The target was the ribosome hibernation promoting factor from Verrucomicrobiota.

Target sequence: MNGQINITGINLELTEALKNYVNEKAAKLFEHNDRIIRANFDLEYIPTKAPEQSFVAKSTIEIAGPNIVLSVTSADLYKSIDELMDKLIRQIRRAHRLEKEKRNHPQDIDIGDDIPKTK

Starting minibinder sequence: SEEEEELREERLRIFQEMQRLMREFDELAEEVKKRNPRLAERFYRGLAKARSMREFVEMLREFIREMRRLLA

A model of the two together, with the target as the first chain:
């Protein structure tokens, strides 16, 4: 099985309906990069903030390589989740492309003086 | 501002209604799952089409009505 999805909530109930919504959106992330180990999502309702700051969707994507950490805040929980997923997909695709380039051009690795560049 | 207070109140009302309907949806979907797991999955998948809390609430109401009919 590829990847694990963890969801936590602060000041909101993680019903099966909400978890399924996040899972359906997050499943697409794994399609774009097979090096993802785990996708973590934190959802928060902050009633004391201004409306445009009241719903936070944050993610930490654990990937072979540097982790991806993104956060989106808006006045609508579902808009925060959707925008977060769009931004994550872009970063995950970027990470995939960089890993492909790295495998084709090993001079991007600091190996030392004794190894000549192939290009 | 008066506009900000109205927006905050509307968001809270929609959020509270959404939370309530999600609990009812889950309860009904568990009963549907006992009869037809693929149908229950279709109800959950349908919710993924929502693009706002308001749309989600509307879908929840529709799906709850439908599940109540199926279980009656």
């Amino acid at each position: 099985m590829n990847g694990q999805i963890n969801i936590t909530g602060i000041n909101l109930e993680l019903t099966e309906a909400l978890k399924n919504y996040v899972n359906e959106k997050a499943a697409k992330l794994f399609e774009h990069n097979d090096r993802i180990i785990r996708a973590n999502f934190d959802l928060e309702y902050i009633p004391t903030k201004a409306p445009e700051q009241s719903f936070v969707a944050k993610s930490t994507i654990e990937i072979a390589g540097p982790n991806i950490v993104l956060s989106v805040t808006s006045a609508d929980l579902y808009k925060s989740i959707d925008e977060l997923m769009d931004k994550l997909i872009r970063q995950i695709r970027r990470a995939h492309r960089l890993e492909k380039e790295k495998r084709n051009h090993p001079q991007d690795i600091d190996i030392g003086d004794d190894i000549p560049k192939t290009k | 501002s008066e506009e900000e207070e109205e927006l905050r109140e509307e968001r809270l009302r929609i959020f509270q209604e959404m939370q309530r309907l999600m609990r009812e949806f889950d309860e009904l979907a568990e009963e549907v799952k006992k009869r037809n797991p693929r149908l229950a999955e279709r109800f959950y998948r349908g919710l993924a089409k929502a693009r706002s809390m308001r749309e989600f609430v509307e879908m929840l109401r529709e799906f709850i009505r439908e599940m109540r009919r199926l279980l009656a």

All structures and binding effects described here were computed, and none were measured.

In round 1, the binder with Q19K was predicted to be a far weaker hit than the incumbent, which was the starting design. Gln19, in the binder's first helix, had rested against Glu13 in a target loop. Lysine might seem a natural partner for glutamate, but the variant could not be placed reliably on the target. The contacts did not explain why, and Gln19 stayed.

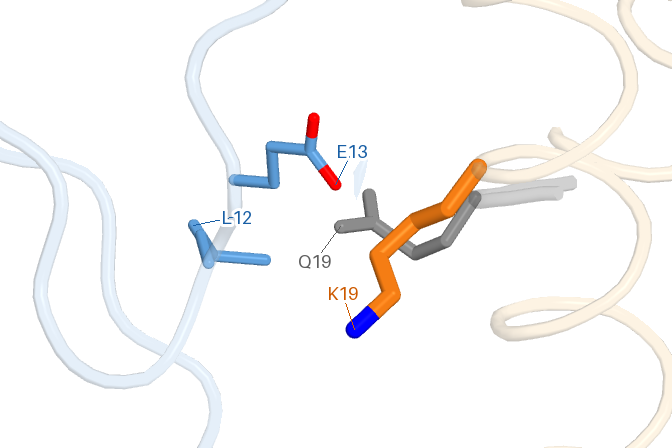
Q19K with target Leu12 and Glu13; in all close-ups, the old side chain is gray, the new one orange and the target's residues blue. The close-ups each come from a single predicted structure, whose polar contacts are dashed; the text counts only contacts that most of the models share.

In round 2, after L47R, the binder was predicted to hold the target far more loosely than the incumbent did. Leu47, in the second helix, had only grazed target Ala17 and Tyr21, yet arginine left the binding mode uncertain. A long, charged side chain may have fitted poorly beside these largely nonpolar residues, or disturbed the binder's own core. Leucine was retained.

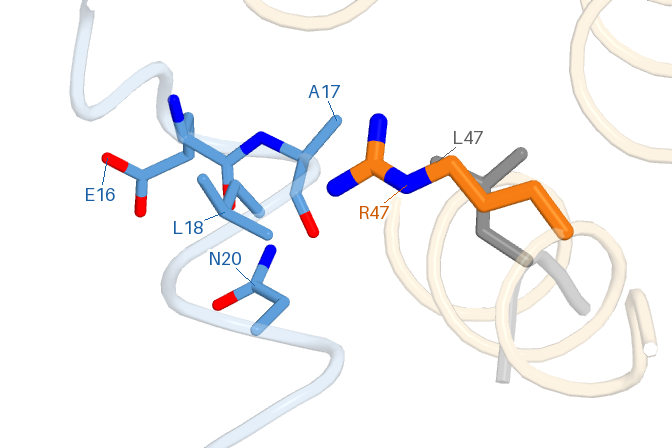
L47R with target Glu16, Ala17, Leu18 and Asn20.

Round 3 concerned F15Q, and predicted binding worsened sharply. Phe15, in the first helix, had nestled against target Leu12, Tyr45 and Phe55, a hydrophobic patch formed by a loop and the strands. With glutamine, no dependable complex emerged. A flexible, polar amide was probably a poor substitute for an aromatic ring on so greasy a surface, and the mutation was dropped.

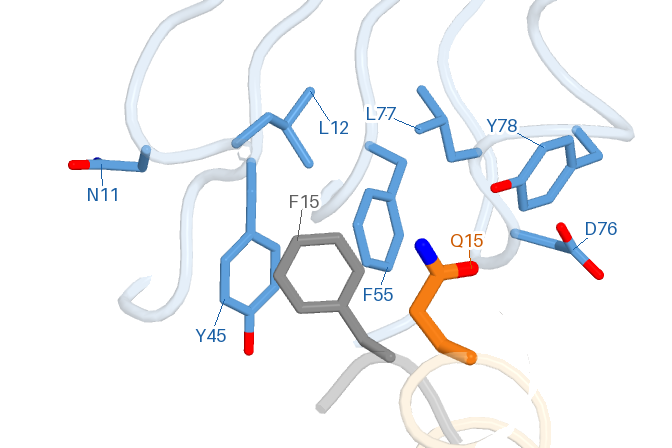
F15Q with target Asn11, Leu12, Tyr45, Phe55, Asp76, Leu77 and Tyr78.

With L12R in round 4, predicted binding went up. Leu12, in the binder's first helix, had leaned on target Tyr45, whereas arginine only brushed it. Farther along that helix, Gln19 gained a hydrogen bond to the backbone of target Glu13. Since the mutated residue itself made less contact, the benefit may have come from a small shift in how the helix sat. This variant became the incumbent.

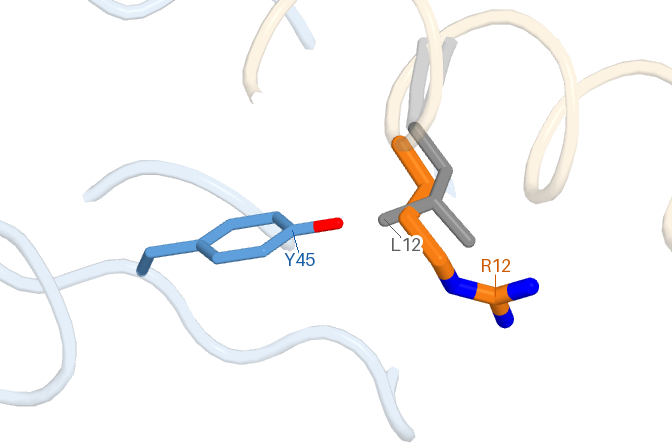
L12R with target Tyr45.

In round 5, the combination of E4V, F15I and M22W was predicted to be very harmful to binding. All three lay in the first helix, where Glu4 had skimmed target Ala50 and Pro51, Phe15 had covered the hydrophobic patch, and Met22 had lain against target Thr15, Ala17 and Leu18. The variant found no convincing position on the target and was discarded. Losing the ring at 15 or crowding position 22 could each have mattered, but their effects could not be separated.

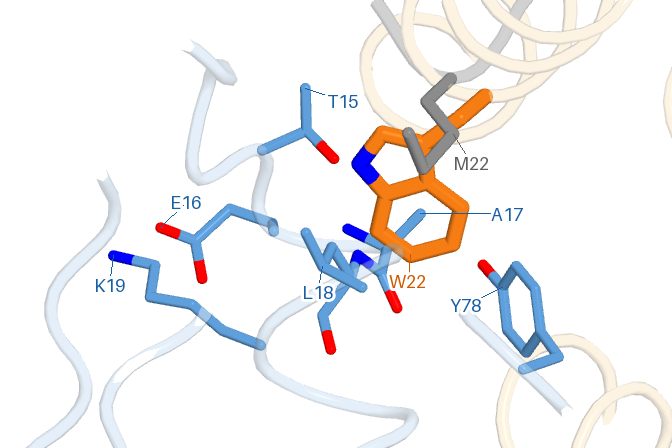
M22W, with the variant laid onto the earlier design's pose, beside target Thr15, Glu16, Ala17, Leu18, Lys19 and Tyr78.

In round 6, the binder with R8V, A48Y and A50N was a weaker predicted hit than the incumbent. In the first helix, valine traded Arg8's hydrogen bond to the backbone of target Lys49 for contact with target Pro51. In the second, Tyr48 spread across target Asn20, Tyr21 and Glu24 but lost the bond from Ala48's backbone to target Lys25. In the following loop, Asn50 preserved the backbone bond to target Tyr21. No single mutation could be blamed, and none was kept.

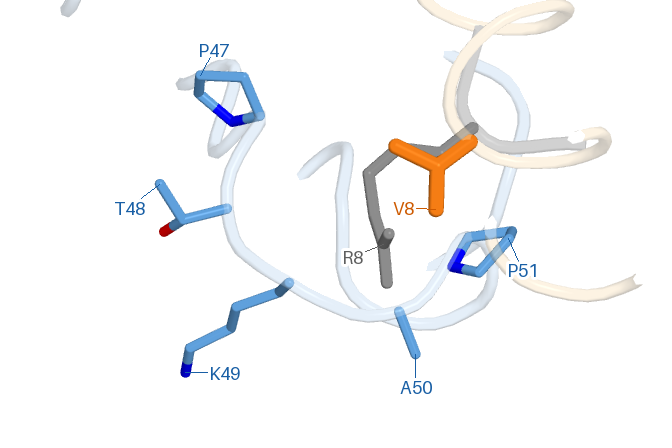
R8V with target Pro47, Thr48, Lys49, Ala50 and Pro51.

In round 7, after R11Q, the modelled binder held the target more tightly than the incumbent did. Arg11, in the first helix, had by then made only glancing contact with target Tyr45 and Ala75. Glutamine settled against target Pro51 and hydrogen-bonded to the backbones of Pro51 and Ala75, suggesting that a shorter, neutral side chain fitted better between these loops. Binder Arg8 also gained a bond to the backbone of target Pro47, and binder Phe25 met target Ala17. R11Q was carried forward.

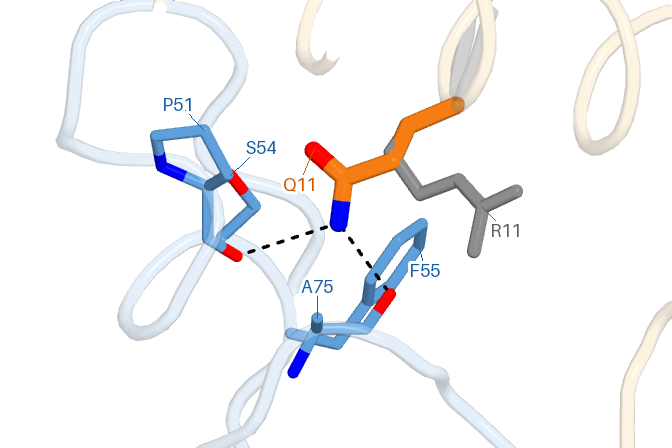
R11Q with target Pro51, Ser54, Phe55 and Ala75.

Round 8 concerned M18L, and predicted binding held steady. Leucine lay against target Tyr78 just as Met18 had from the first helix, while binder Phe56 picked up contact with target Tyr21. Either medium-sized hydrophobic side chain apparently served against the tyrosine ring. With no clear gain, Met18 remained.

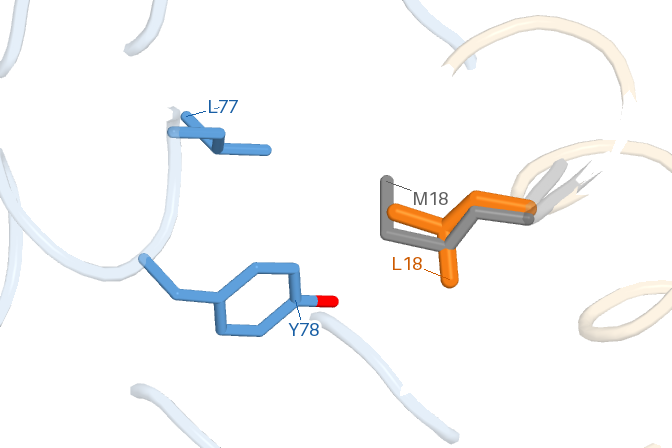
M18L with target Leu77 and Tyr78.

With F15W in round 9, computed binding went down. Tryptophan kept phenylalanine's contacts with target Leu12, Tyr45 and Phe55 and reached Leu77 as well. However, binder Glu4 lost touch with target Ala50, and binder Gln19 lost its hydrogen bond to the backbone of target Glu13. The larger ring may have nudged the first helix out of position, so that extra contact locally cost contact elsewhere. Phe15 stayed.

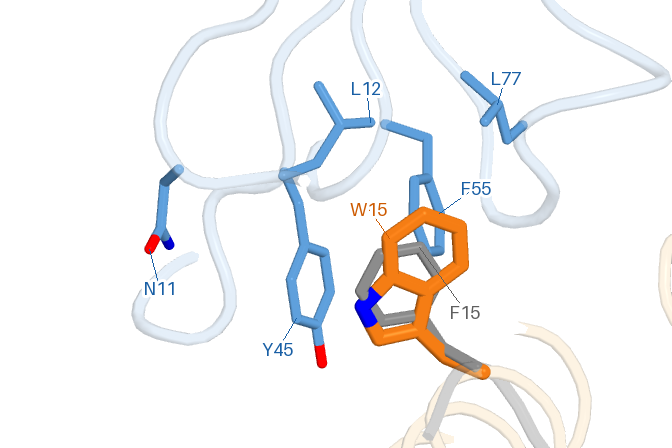
F15W with target Asn11, Leu12, Tyr45, Phe55 and Leu77.

In round 10, E62R was predicted to be inconsequential for binding. Neither glutamate nor arginine at this position in the third helix made lasting contact with the target, which probably explained why reversing the charge mattered so little. The incumbent was unchanged.

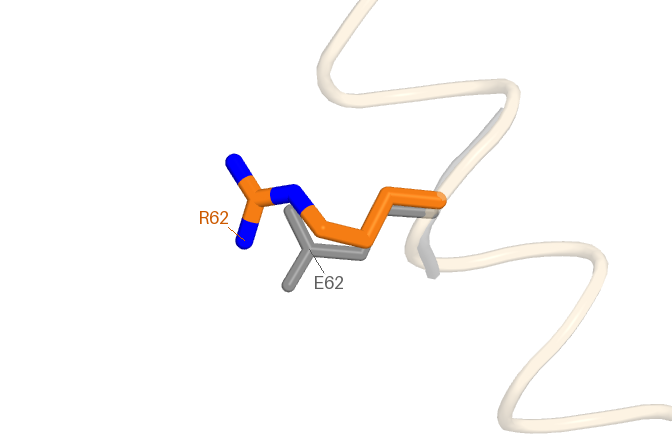
E62R, with no target residue close enough to be drawn.

In round 11, the binder with Q11M, M22Q and F56G was predicted to be a stronger hit than the incumbent. Met11 gave up glutamine's hydrogen bonds and its contact with target Pro51, lying instead along target Ala75 and Asp76. Gln22 lost methionine's contact with target Leu18 but stayed against Thr15 and Ala17, and it formed hydrogen bonds to target Thr15 and Tyr78, whose hydroxyl groups suit an amide. In the third helix, Gly56 kept only a trace of phenylalanine's contact with target Tyr78.

Elsewhere, binder Ala50 came against that tyrosine and binder Arg45 met target Glu24, while binder Phe25 left target Ala17. Removing the ring at 56 may have let the surfaces settle differently, but the gain could be credited only to the three mutations together. All were carried into the new incumbent.

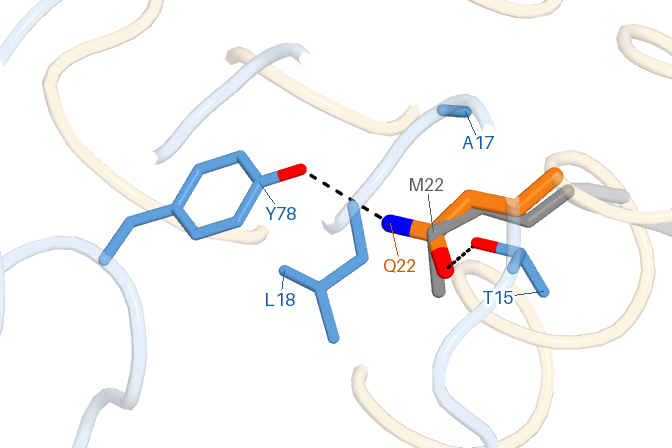
M22Q with target Thr15, Ala17, Leu18 and Tyr78.

In round 12, after R8V alone, the binder was expected to hold the target about as tightly as the incumbent did. Arg8's hydrogen bonds to the backbones of target Pro47 and Lys49 gave way to nonpolar contact with Pro51, and binder Met11 slipped off target Ala75. The bonds thus seemed dispensable. This hinted that the loss in round 6 involved A48Y or A50N, although the surrounding sequence had since changed. Arg8 was kept.

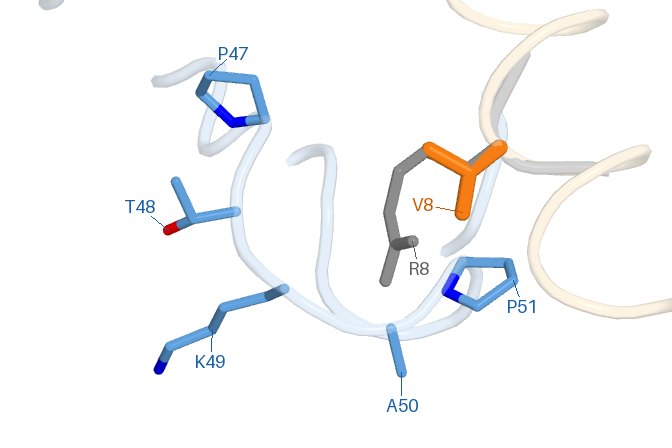
R8V with target Pro47, Thr48, Lys49, Ala50 and Pro51.

Round 13 concerned A48L, and modelled binding stayed level. Ala48 had touched target Glu24 and bonded through its backbone to target Lys25. Leucine kept the Glu24 contact and reached target Tyr21, but the backbone bond disappeared, as did binder Arg45's contact with Glu24. Gains and losses plausibly cancelled, and the mutation was not adopted.

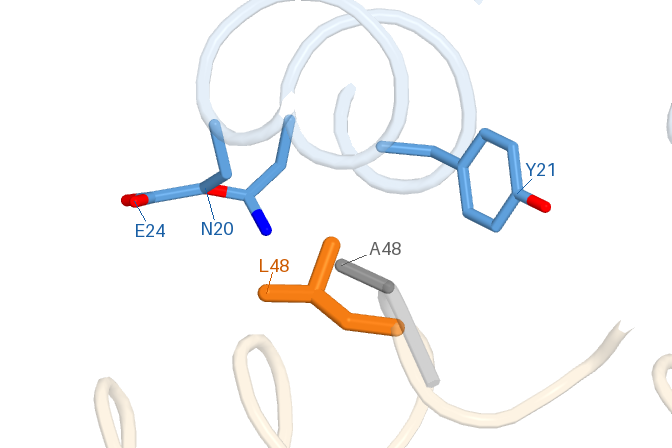
A48L with target Asn20, Tyr21 and Glu24.

With A48V in round 14, predicted binding stayed put. Valine sat against target Glu24 and Lys25, again without alanine's backbone hydrogen bond. This stretch of target helix seemed to accept somewhat larger aliphatic side chains without rewarding them, so Ala48 remained.

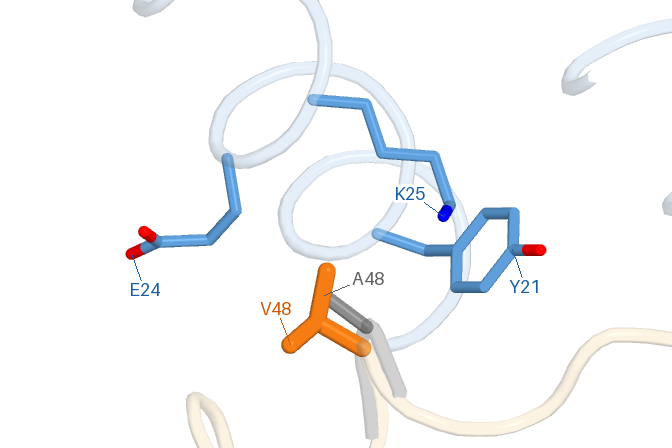
A48V with target Tyr21, Glu24 and Lys25.

In round 15, R12M was computed to make little difference to binding. Methionine, like arginine, only brushed target Tyr45. The gain in round 4 therefore probably owed little to positive charge, and perhaps more to replacing branched leucine with a flexible, unbranched chain. Arg12 stayed.

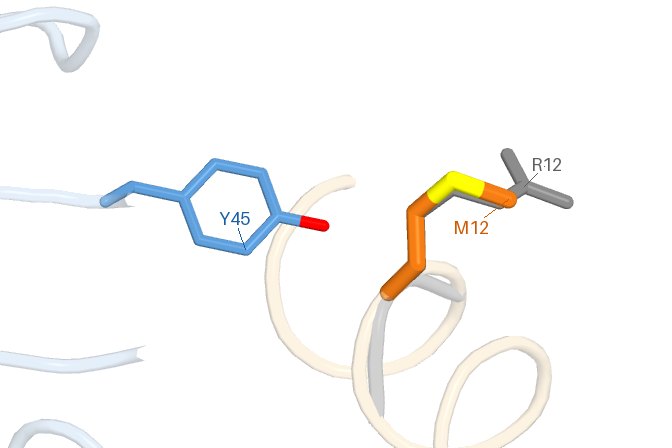
R12M with target Tyr45.

In round 16, the binder with D26Y was a far weaker predicted hit than the incumbent. Asp26, in the first helix, had touched target Glu16 and hydrogen-bonded to the backbones of Glu16 and Ala17, at the start of a target helix. A short carboxylate is well suited to capping the free backbone NH groups at such a site. Bulky tyrosine probably could not do that job, and the variant had no trustworthy docked arrangement. It was set aside.

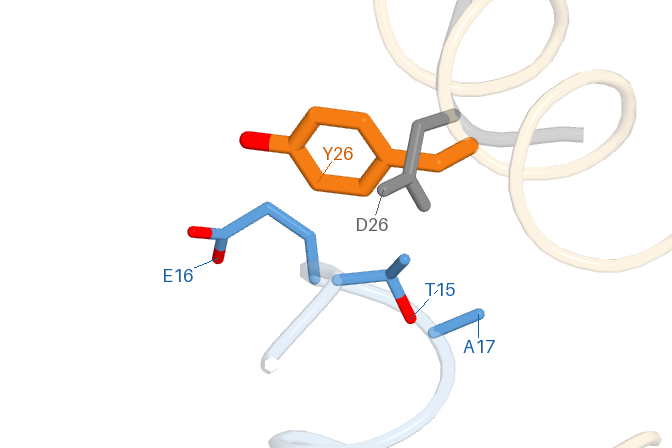
D26Y, with the variant laid onto the earlier design's pose, beside target Thr15, Glu16 and Ala17.

In round 17, after R8Q, the binder's predicted hold on the target was about as tight as the incumbent's. Glutamine reproduced arginine's hydrogen bonds to the backbones of target Pro47 and Lys49 and added contact with Pro51. As with valine, losing the charge had little effect, suggesting a permissive position. The incumbent stood.

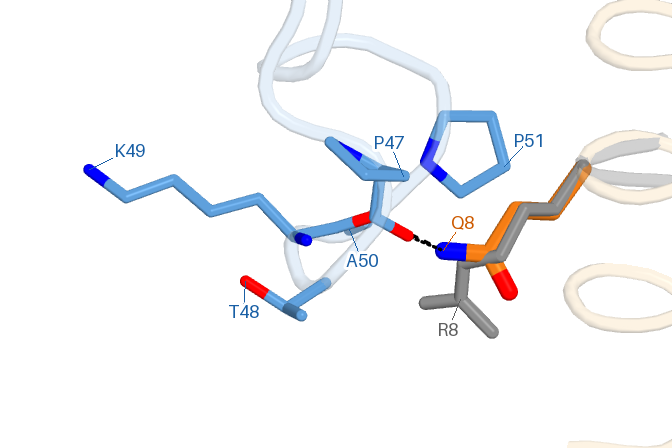
R8Q with target Pro47, Thr48, Lys49, Ala50 and Pro51.

Round 18 concerned R8I, D26L and Y44H, and predicted binding worsened greatly. Arg8 had bonded to the target's Pro47 and Lys49, Asp26 had capped the target helix, and Tyr44, in the binder's second helix, had covered target Glu16, Ala17 and Asn20. No reliable complex was obtained. Earlier rounds made the loss of Asp26 a likelier cause than the loss of Arg8, but the smaller, more polar histidine at 44 could also have contributed. The mutations were rejected.

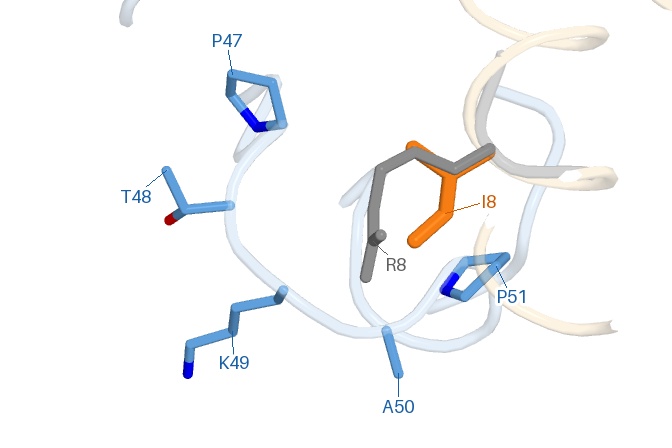
R8I, with the variant laid onto the earlier design's pose, beside target Pro47, Thr48, Lys49, Ala50 and Pro51.

The best design overall was the one from round 11, which differed from the start by R11M, L12R, M22Q and F56G. It was predicted to bind far better than the starting design, with a confidently modelled interface.

Final sequence: SEEEEELREEMRRIFQEMQRLQREFDELAEEVKKRNPRLAERFYRGLAKARSMREGVEMLREFIREMRRLLA

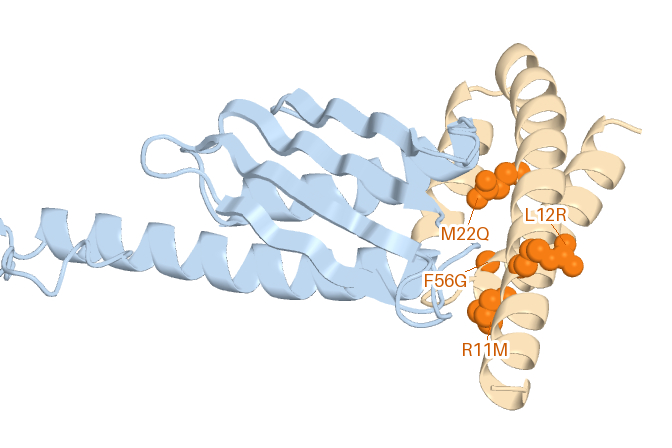
The whole final complex, with the target pale blue, the binder pale orange and the side chains that differ from the start shown as orange spheres.

Against this target, the predictions favored a first helix anchored by Phe15 on the target's Leu12, Tyr45 and Phe55, Gln19 beside target Glu13, and Asp26 at the backbone of target Glu16 and Ala17. These sites appeared to need, respectively, an aromatic ring of moderate size, a neutral amide and a short hydrogen-bond acceptor. Methionine or leucine at binder position 18 served against target Tyr78. At 11, glutamine was preferred to arginine, and Met11, Gln22 and Gly56 then did better as a set. At 12, flexible arginine or methionine was favored, while positions 8, 48 and 62 tolerated the single mutations tried.

The final model also included salt bridges from binder Arg23 to target Glu13 and from binder Arg51 to target Asp82, along with binder Met53 against target Phe55, Asp76 and Leu77. These residues were never varied, and binder Tyr44 was never varied alone, so their importance remained open. The predictions argued against a polar or oversized side chain at binder position 15, lysine at 19, arginine at 47, and a bulky replacement for Asp26. Overall, they favored side chains that fitted their site without disturbing neighboring contacts, and added bulk alone brought no gain.